A minibinder against a DUF47 family protein

The starting design is a 94-residue minibinder that lays its second and third helices across a largely helical surface of its target, a DUF47 family protein from an Anaerolineales bacterium. All structures and binding outcomes here are predictions, with no experiment behind them.

Target sequence: MTTPLTELISEHYDALVDEITKDAIRQITSYGDAPLRLTAERIERAIRAMADSIRLNDPEILKQHVTAVAAERQKEGYSAAELHAVIQIMRQHIQDLITKTYANEIERTGYLALVDIIMDAARMIISVAYLPEAKKT

Starting binder sequence: NEKLEKILKKFVKVVKEIIEGVKDIPEEVAKNIVKVYVTLISYAIKALQGATEEEKKVLIEQFEKLFEKQKEIAGDNEEAKKELDEILEELKKN

Backbone model:
């Protein structure tokens, strides 16, 4: 019996947040300009929203979180490319953890695919949110 | 838009076929993946209904990346890959 992905993320939560924050601050201008603690809190909440979405099988949780984040970051002057970049950093760290942890090829491949697709969906939501004032009805 | 809703239904059917065809995929993982696609991609496809030409270019680039990823997951399921190409072409015409 192997550890579910959401439990693995929970067990490595602090390390994930720390390493992703360090990479984001170093690689992405707007994240580097923000206070360290604020960037870490934002990454923590993103990982939690993703983990909750998986644990509850409820991607609406992720959609609502990413939509709200994109709106806030857009007002603060973050580019869509910067948000895409932090998503890629998060994806890489989580997928590295999956690769190191799951020896069973089927389980490992499934979790890698799940994370890929979640991150692709997050990028799509960001792209929609950055359209000039989502079309009013 | 009946055209986009028809495209969405085709997309959901193809994605289900692709994911369910992955050999020995854990059922819980497959359910998560399908639900993510249904929930989030339908949101993005609906955004095309009112998009300007510049906005459509941005969305189409993201759809292209998504569809390439789906084709990788599809492996040797050439029928599903063909259906994805057809769906993408329909989106581009929109």
């Amino acid at each position: 019996m192997t550890t579910p992905l959401t439990e693995l993320i929970s067990e490595h939560y602090d390390a994930l947040v720390d390493e992703i924050t360090k990479d984001a601050i170093r690689q992405i201008t707007s994240y580097g300009d923000a206070p360290l603690r604020l960037t870490a809190e934002r990454i923590e909440r993103a990982i939690r929203a993703m983990a909750d979405s998986i644990r509850l099988n409820d991607p609406e949780i992720l959609k609502q979180h990413v939509t709200a984040v994109a709106a806030e970051r857009q007002k603060e002057g973050y580019s869509a490319a910067e948000l895409h970049a932090v998503i890629q950093i998060m994806r890489q760290h989580i997928q590295d953890l999956i690769t190191k942890t799951y020896a069973n090829e089927i389980e490992r491949t499934g979790y890698l695919a799940l994370v890929d697709i979640i991150m692709d969906a997050a990028r799509m939501i960001i792209s929609v949110a950055y359209l000039p004032e989502a079309k009013k009805t | 838009n009946e055209k986009l809703e028809k495209i969405l239904k085709k997309f959901v059917k193809v994605v289900k076929e692709i994911i369910e065809g992955v050999k020995d995929i854990p059922e819980e993982v497959a359910k998560n993946i399908v639900k993510v696609y249904v929930t989030l991609i339908s949101y993005a496809i609906k955004a095309l209904q009112g998009a300007t030409e510049e906005e459509k270019k941005v969305l189409i680039e993201q759809f292209e990346k998504l569809f390439e990823k789906q084709k990788e997951i599809a492996g040797d399921n050439e029928e599903a890959k063909k259906e994805l190409d057809e769906i993408l072409e329909e989106l581009k015409k929109n």

The binder's Asp24 and Pro26, in the loop before helix 2, rest on target Ile106. Helix 2 then runs Val29, Ile33, Val36, Leu40 and Tyr43 along a mostly nonpolar strip that includes target Tyr111, Leu114, Ile117, Ala121, Ile125 and Val128, while binder Lys35 hydrogen-bonds to the backbone of target Asn57. Helix 3 lies alongside, covering the target from Asp120 to Pro132.

1. Glu61Lys reverses the charge of a helix 3 residue that has no lasting contact with the target. The mutant scores level with the starting design, which remains the incumbent, the best design so far and the base for the next edit. Lysine finds no partner either, which probably explains why the charge matters so little.

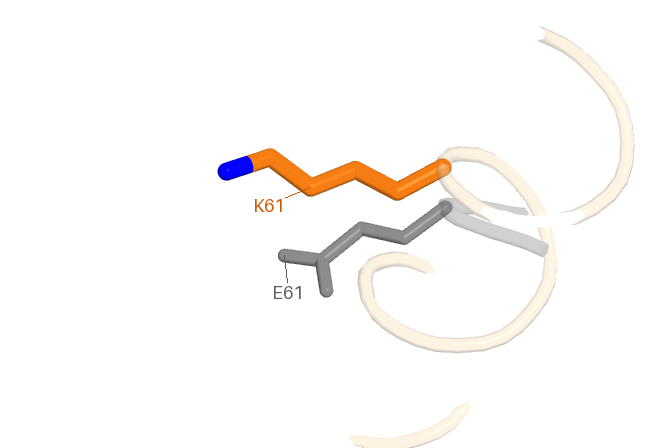
Glu61Lys, with the old side chain in gray and the new in orange; target residues, blue in close-ups, are too distant to appear here. Each close-up shows one of several predicted models, with close polar atoms joined by dashes; a bond that most other predictions lack is treated as absent in the text.

2. Ile25Ala shortens a binder loop residue that only grazes target Ile106. Predicted binding is essentially unchanged, and Ile25 stays. Alanine grazes the same residue, and although a few contacts shift elsewhere, the larger side chain seems to add little.

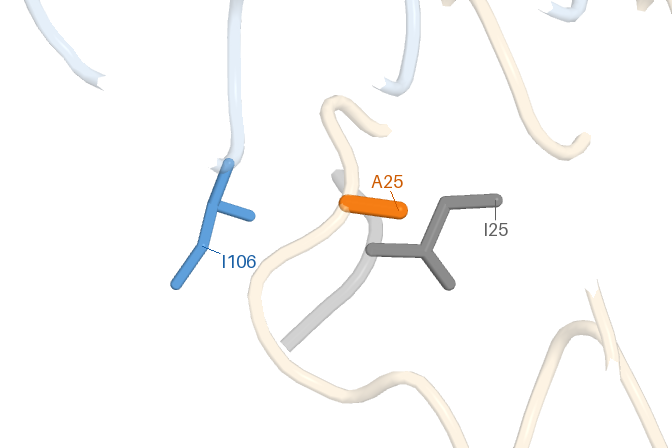
Ile25Ala beside target Ile106.

3. Leu40Ile moves the branch point of a helix 2 side chain that lies against target Lys63, Ala121 and Ile125. The result is a large predicted gain, and the mutant becomes the incumbent. Ile40 keeps Ala121 and Ile125 but trades Lys63 for target Met124; elsewhere, binder Glu55 leaves target Pro132. Leucine and isoleucine are equal in size and similarly hydrophobic, so shape is the likely cause: branching nearer the backbone appears to fit this nonpolar patch more closely.

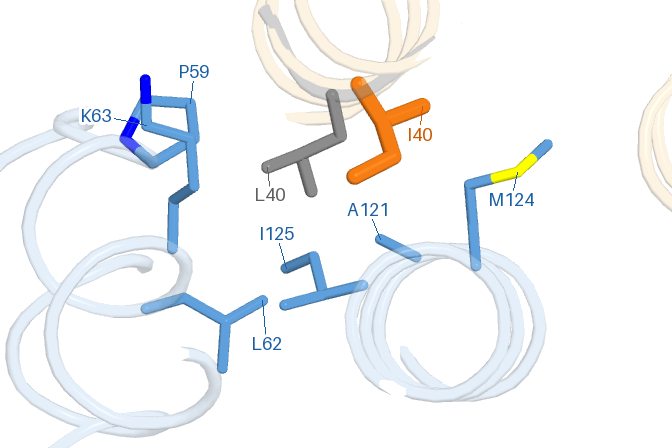
Leu40Ile among target Pro59, Leu62, Lys63, Ala121, Met124 and Ile125.

4. Tyr43Phe+Gln62Glu edits both contacting helices. Tyr43, on helix 2, touches target Lys63, Ile125 and Val128, while Gln62, on helix 3, touches target Met124 and Ser127. This mutant scores above the incumbent, and both edits are carried forward. Phe43 holds the same partners without the hydroxyl. Glu62 keeps its packing and adds a salt bridge to target Arg123 and a hydrogen bond to Ser127. Elsewhere, binder Ile33 reaches target Ala113, and binder Lys65 comes near the like charge of Arg123. The new polar pairing could explain the gain, as could a more hydrophobic ring, but the two edits cannot be credited separately.

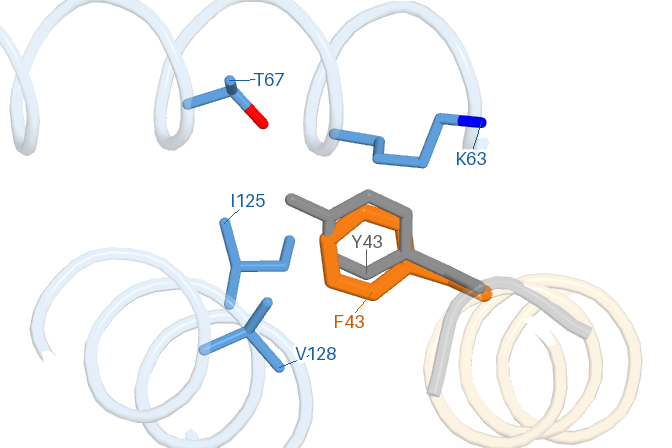
Tyr43Phe with target Lys63, Thr67, Ile125 and Val128.

5. Lys69His replaces a helix 3 lysine that, in the incumbent, forms salt bridges with target Asp116 and Asp120 while lying near the positive target Arg91. The edit is predicted to weaken binding, so Lys69 is retained. Histidine touches Asp120 and hydrogen-bonds to it, but the salt bridges are gone. Shorter and mostly neutral, it probably serves this acidic patch less well, and added packing by binder Val29 and Phe63 does not make up the difference.

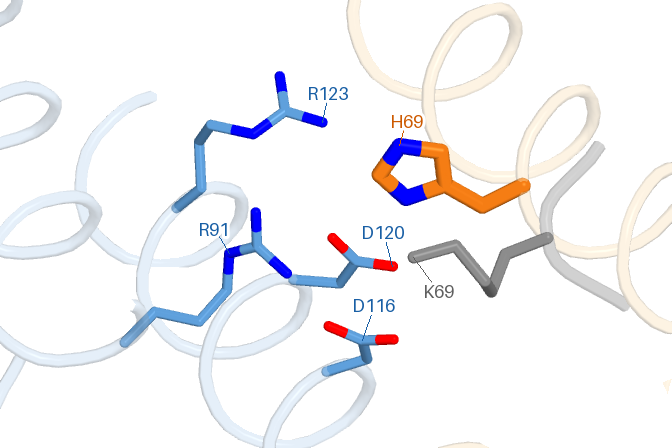
Lys69His with target Arg91, Asp116, Asp120 and Arg123.

6. Ile25Met puts a longer, more flexible side chain at the loop position that brushes target Ile106. There is no appreciable predicted change, and the incumbent stands. Methionine makes the same glancing contact, so neither shortening nor lengthening this residue has had much effect.

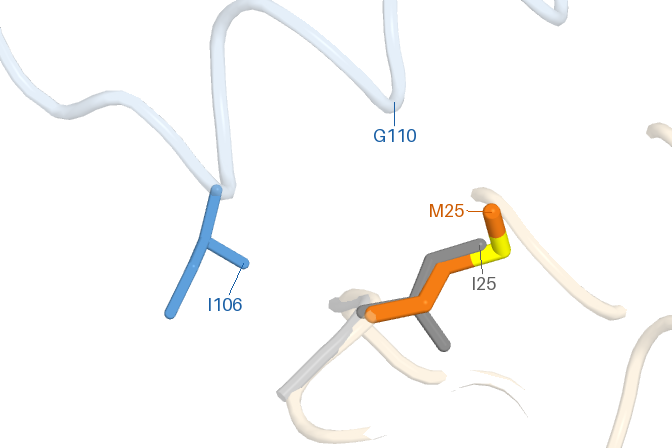
Ile25Met near target Ile106 and Gly110.

7. Val36Asn+Glu62Asp alters a helix 2 valine nestled against target Pro59, Ile117 and Ile118, together with the helix 3 glutamate that engages target Arg123, Met124 and Ser127. The pair scores below the incumbent and is dropped. Asn36 loses Ile118, and nearby binder Ile33 loses Ile117. Asp62 still touches Met124 and hydrogen-bonds to Ser127, but no longer bridges to Arg123. A polar amide may be costly among nonpolar neighbors, and aspartate, one methylene shorter, may lack the reach for the arginine. Either edit or both could be responsible.

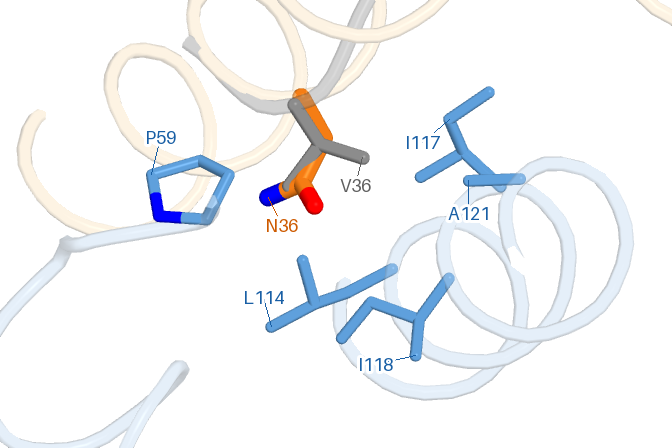
Val36Asn among target Pro59, Leu114, Ile117, Ile118 and Ala121.

8. Phe43Ser exchanges the helix 2 ring that lies on target Lys63, Ile125 and Val128 for a small polar group. A large predicted loss follows, and Phe43 stays. Serine hydrogen-bonds to Lys63 but gives up the ring's packing. Binder Ile40 also slips off target Met124, and binder Glu62 loses its hydrogen bond to target Ser127. A hydrogen bond that must compete with water is probably a poor return for uncovering so much hydrophobic surface.

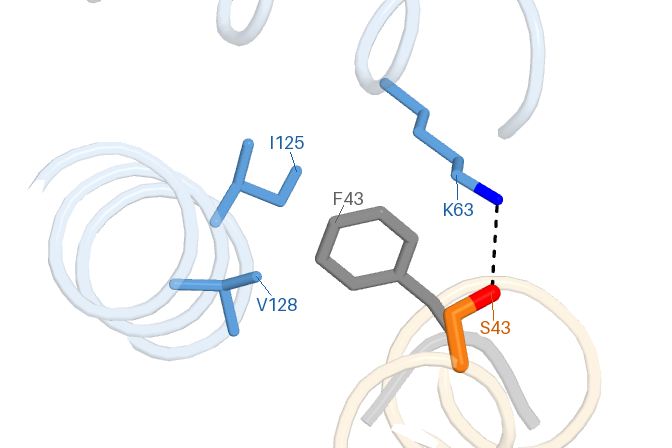
Phe43Ser with target Lys63, Ile125 and Val128.

9. Ile33Leu swaps isomers where helix 2 meets target Ala113, Leu114 and Ile117. The mutant scores far below the incumbent and is discarded. Leu33 keeps Leu114 and Ile117 but loses Ala113. Although some contacts appear elsewhere, binder Val36 parts from target Ile118 and binder Lys69 loses its salt bridge to target Asp120. Leucine's shape may reseat the binder, though these modest changes do not fully explain so large a drop. As at position 40, the two isomers are not interchangeable.

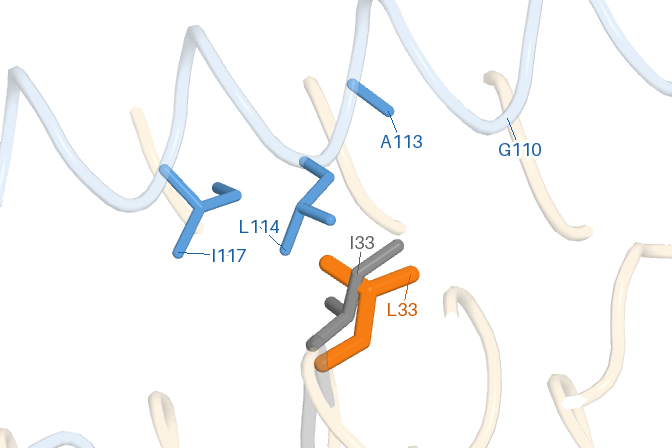
Ile33Leu with target Gly110, Ala113, Leu114 and Ile117.

10. Asn32Gln adds a methylene to a helix 2 amide that rests against target Asn57 and Leu114. The edit is predicted to strengthen binding, and this mutant takes over as incumbent. Gln32 keeps those neighbors and hydrogen-bonds to the backbone of target Ile54, plausibly because of its longer reach. The surrounding packing also adjusts and may contribute: binder Ile25, Pro26 and Val29 pick up target Gly110, Glu107 and Leu114 respectively, while binder Asp24 and Lys35 no longer lean on target Ile106 and Asn57.

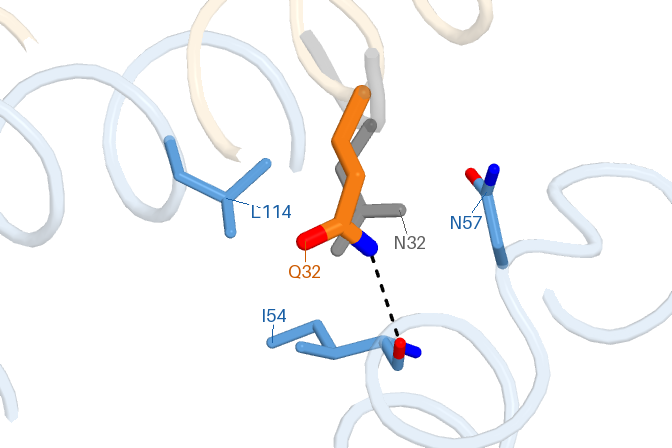
Asn32Gln with target Ile54, Asn57 and Leu114.

11. Val58Ile enlarges a helix 3 residue that touches target Leu131. Mutant and incumbent score about alike, so Val58 remains. Isoleucine meets the same leucine, and its extra carbon apparently finds nothing new to cover.

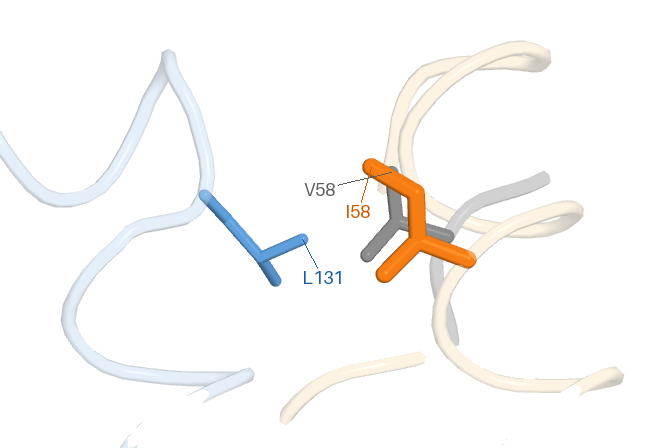
Val58Ile beside target Leu131.

12. Ile40Lys places a positive charge where helix 2 sits on target Ala121, Met124 and Ile125. Binding is predicted to weaken sharply, and Ile40 is kept. The mutant cannot be placed reliably on the target, so there are no new contacts to interpret. The likely problem is that lysine would have to shed water from its charge to enter a nonpolar patch, while also forfeiting isoleucine's fit.

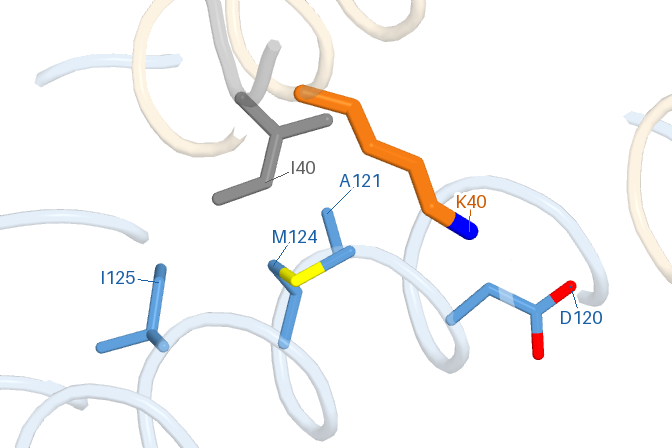
Ile40Lys with target Asp120, Ala121, Met124 and Ile125.

13. Glu55Asn shortens and neutralizes a helix 3 residue that touches target Leu131 and Pro132 in the incumbent. The predicted effect is neutral, and the edit is not adopted. Asn55 stays on Leu131 and replaces the packing against Pro132 with a hydrogen bond to its backbone, perhaps an even trade at the rim of the interface.

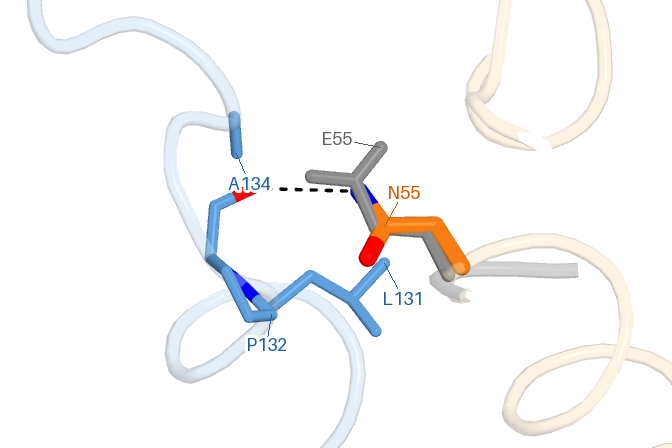
Glu55Asn near target Leu131, Pro132 and Ala134.

14. Ala44Gly removes a helix 2 methyl group that contacts target Met124. The mutant scores on a par with the incumbent, which keeps Ala44. Glycine only skims the methionine. The methyl seems to contribute little, possibly because binder Ile40 and Glu62 also cover Met124.

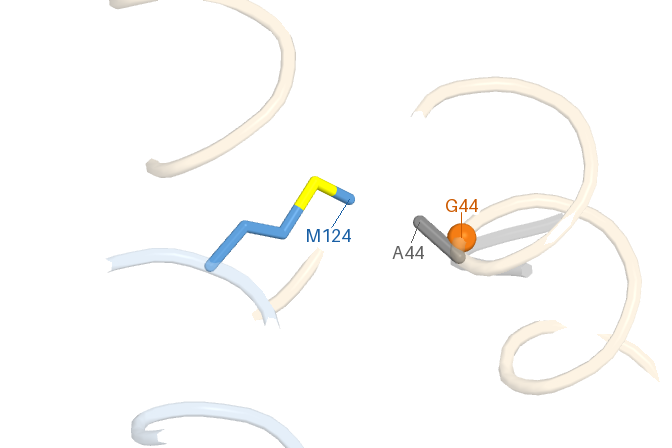
Ala44Gly beside target Met124.

15. Glu54Lys reverses a charge on helix 3, at a position in faint contact with target Pro132. Neither a gain nor a loss is predicted, and Glu54 stays. Lysine makes no persistent contact with the target, suggesting that this side chain mostly faces solvent.

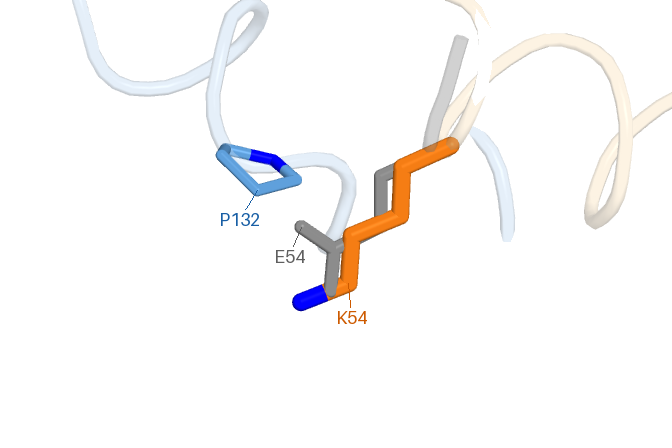
Glu54Lys near target Pro132.

16. Glu54Asp keeps the negative charge but shortens the same side chain, which brushes target Pro132. Predicted binding holds steady, as does the incumbent. Aspartate just reaches target Lys135 without forming a salt bridge, consistent with a position too peripheral for charge or length to matter much.

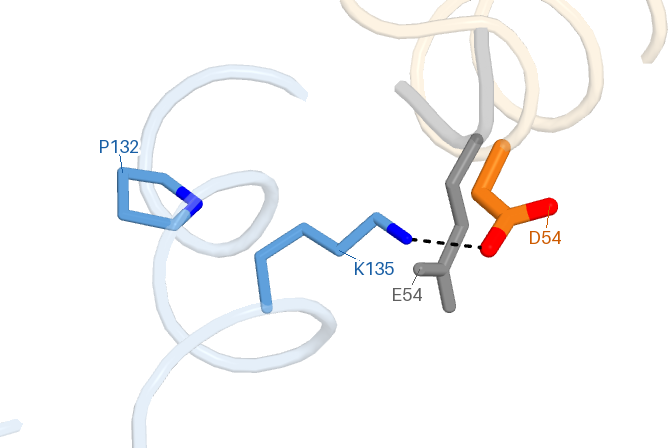
Glu54Asp near target Pro132 and Lys135.

The best design overall is mutant 10, which carries Asn32Gln+Leu40Ile+Tyr43Phe+Gln62Glu. It scores far above the starting design, and its interface is predicted with confidence.

Final binder sequence: NEKLEKILKKFVKVVKEIIEGVKDIPEEVAKQIVKVYVTIISFAIKALQGATEEEKKVLIEEFEKLFEKQKEIAGDNEEAKKELDEILEELKKN

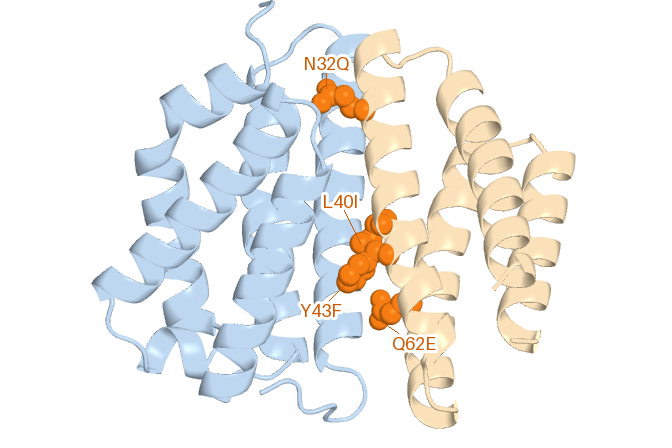
The final complex, with the target in pale blue, the binder in pale orange and the side chains that differ from the start as orange spheres.

Against this target, the predictions favor a closely fitted hydrophobic face on binder helix 2. They prefer isoleucine at position 33, against target Ala113, Leu114 and Ile117, and again at position 40, against target Ala121, Met124 and Ile125. At position 43 they favor an aromatic ring over target Lys63, Ile125 and Val128. A nonpolar residue such as valine probably suits position 36, although it was changed only alongside another edit.

Around that face, the predictions favor polar side chains long enough to reach their partners: binder Gln32 for the backbone of target Ile54, binder Lys69 for target Asp116 and Asp120, and, on the evidence of paired edits alone, binder Glu62 for target Arg123 and Ser127. Binder positions 25, 44, 54, 55, 58 and 61 tolerate the substitutions tried but gain nothing from them. The choices the predictions argue against are leucine at 33 or 40, a positive charge at 40, a small polar residue at 43, histidine at 69, and asparagine at 36 combined with aspartate at 62.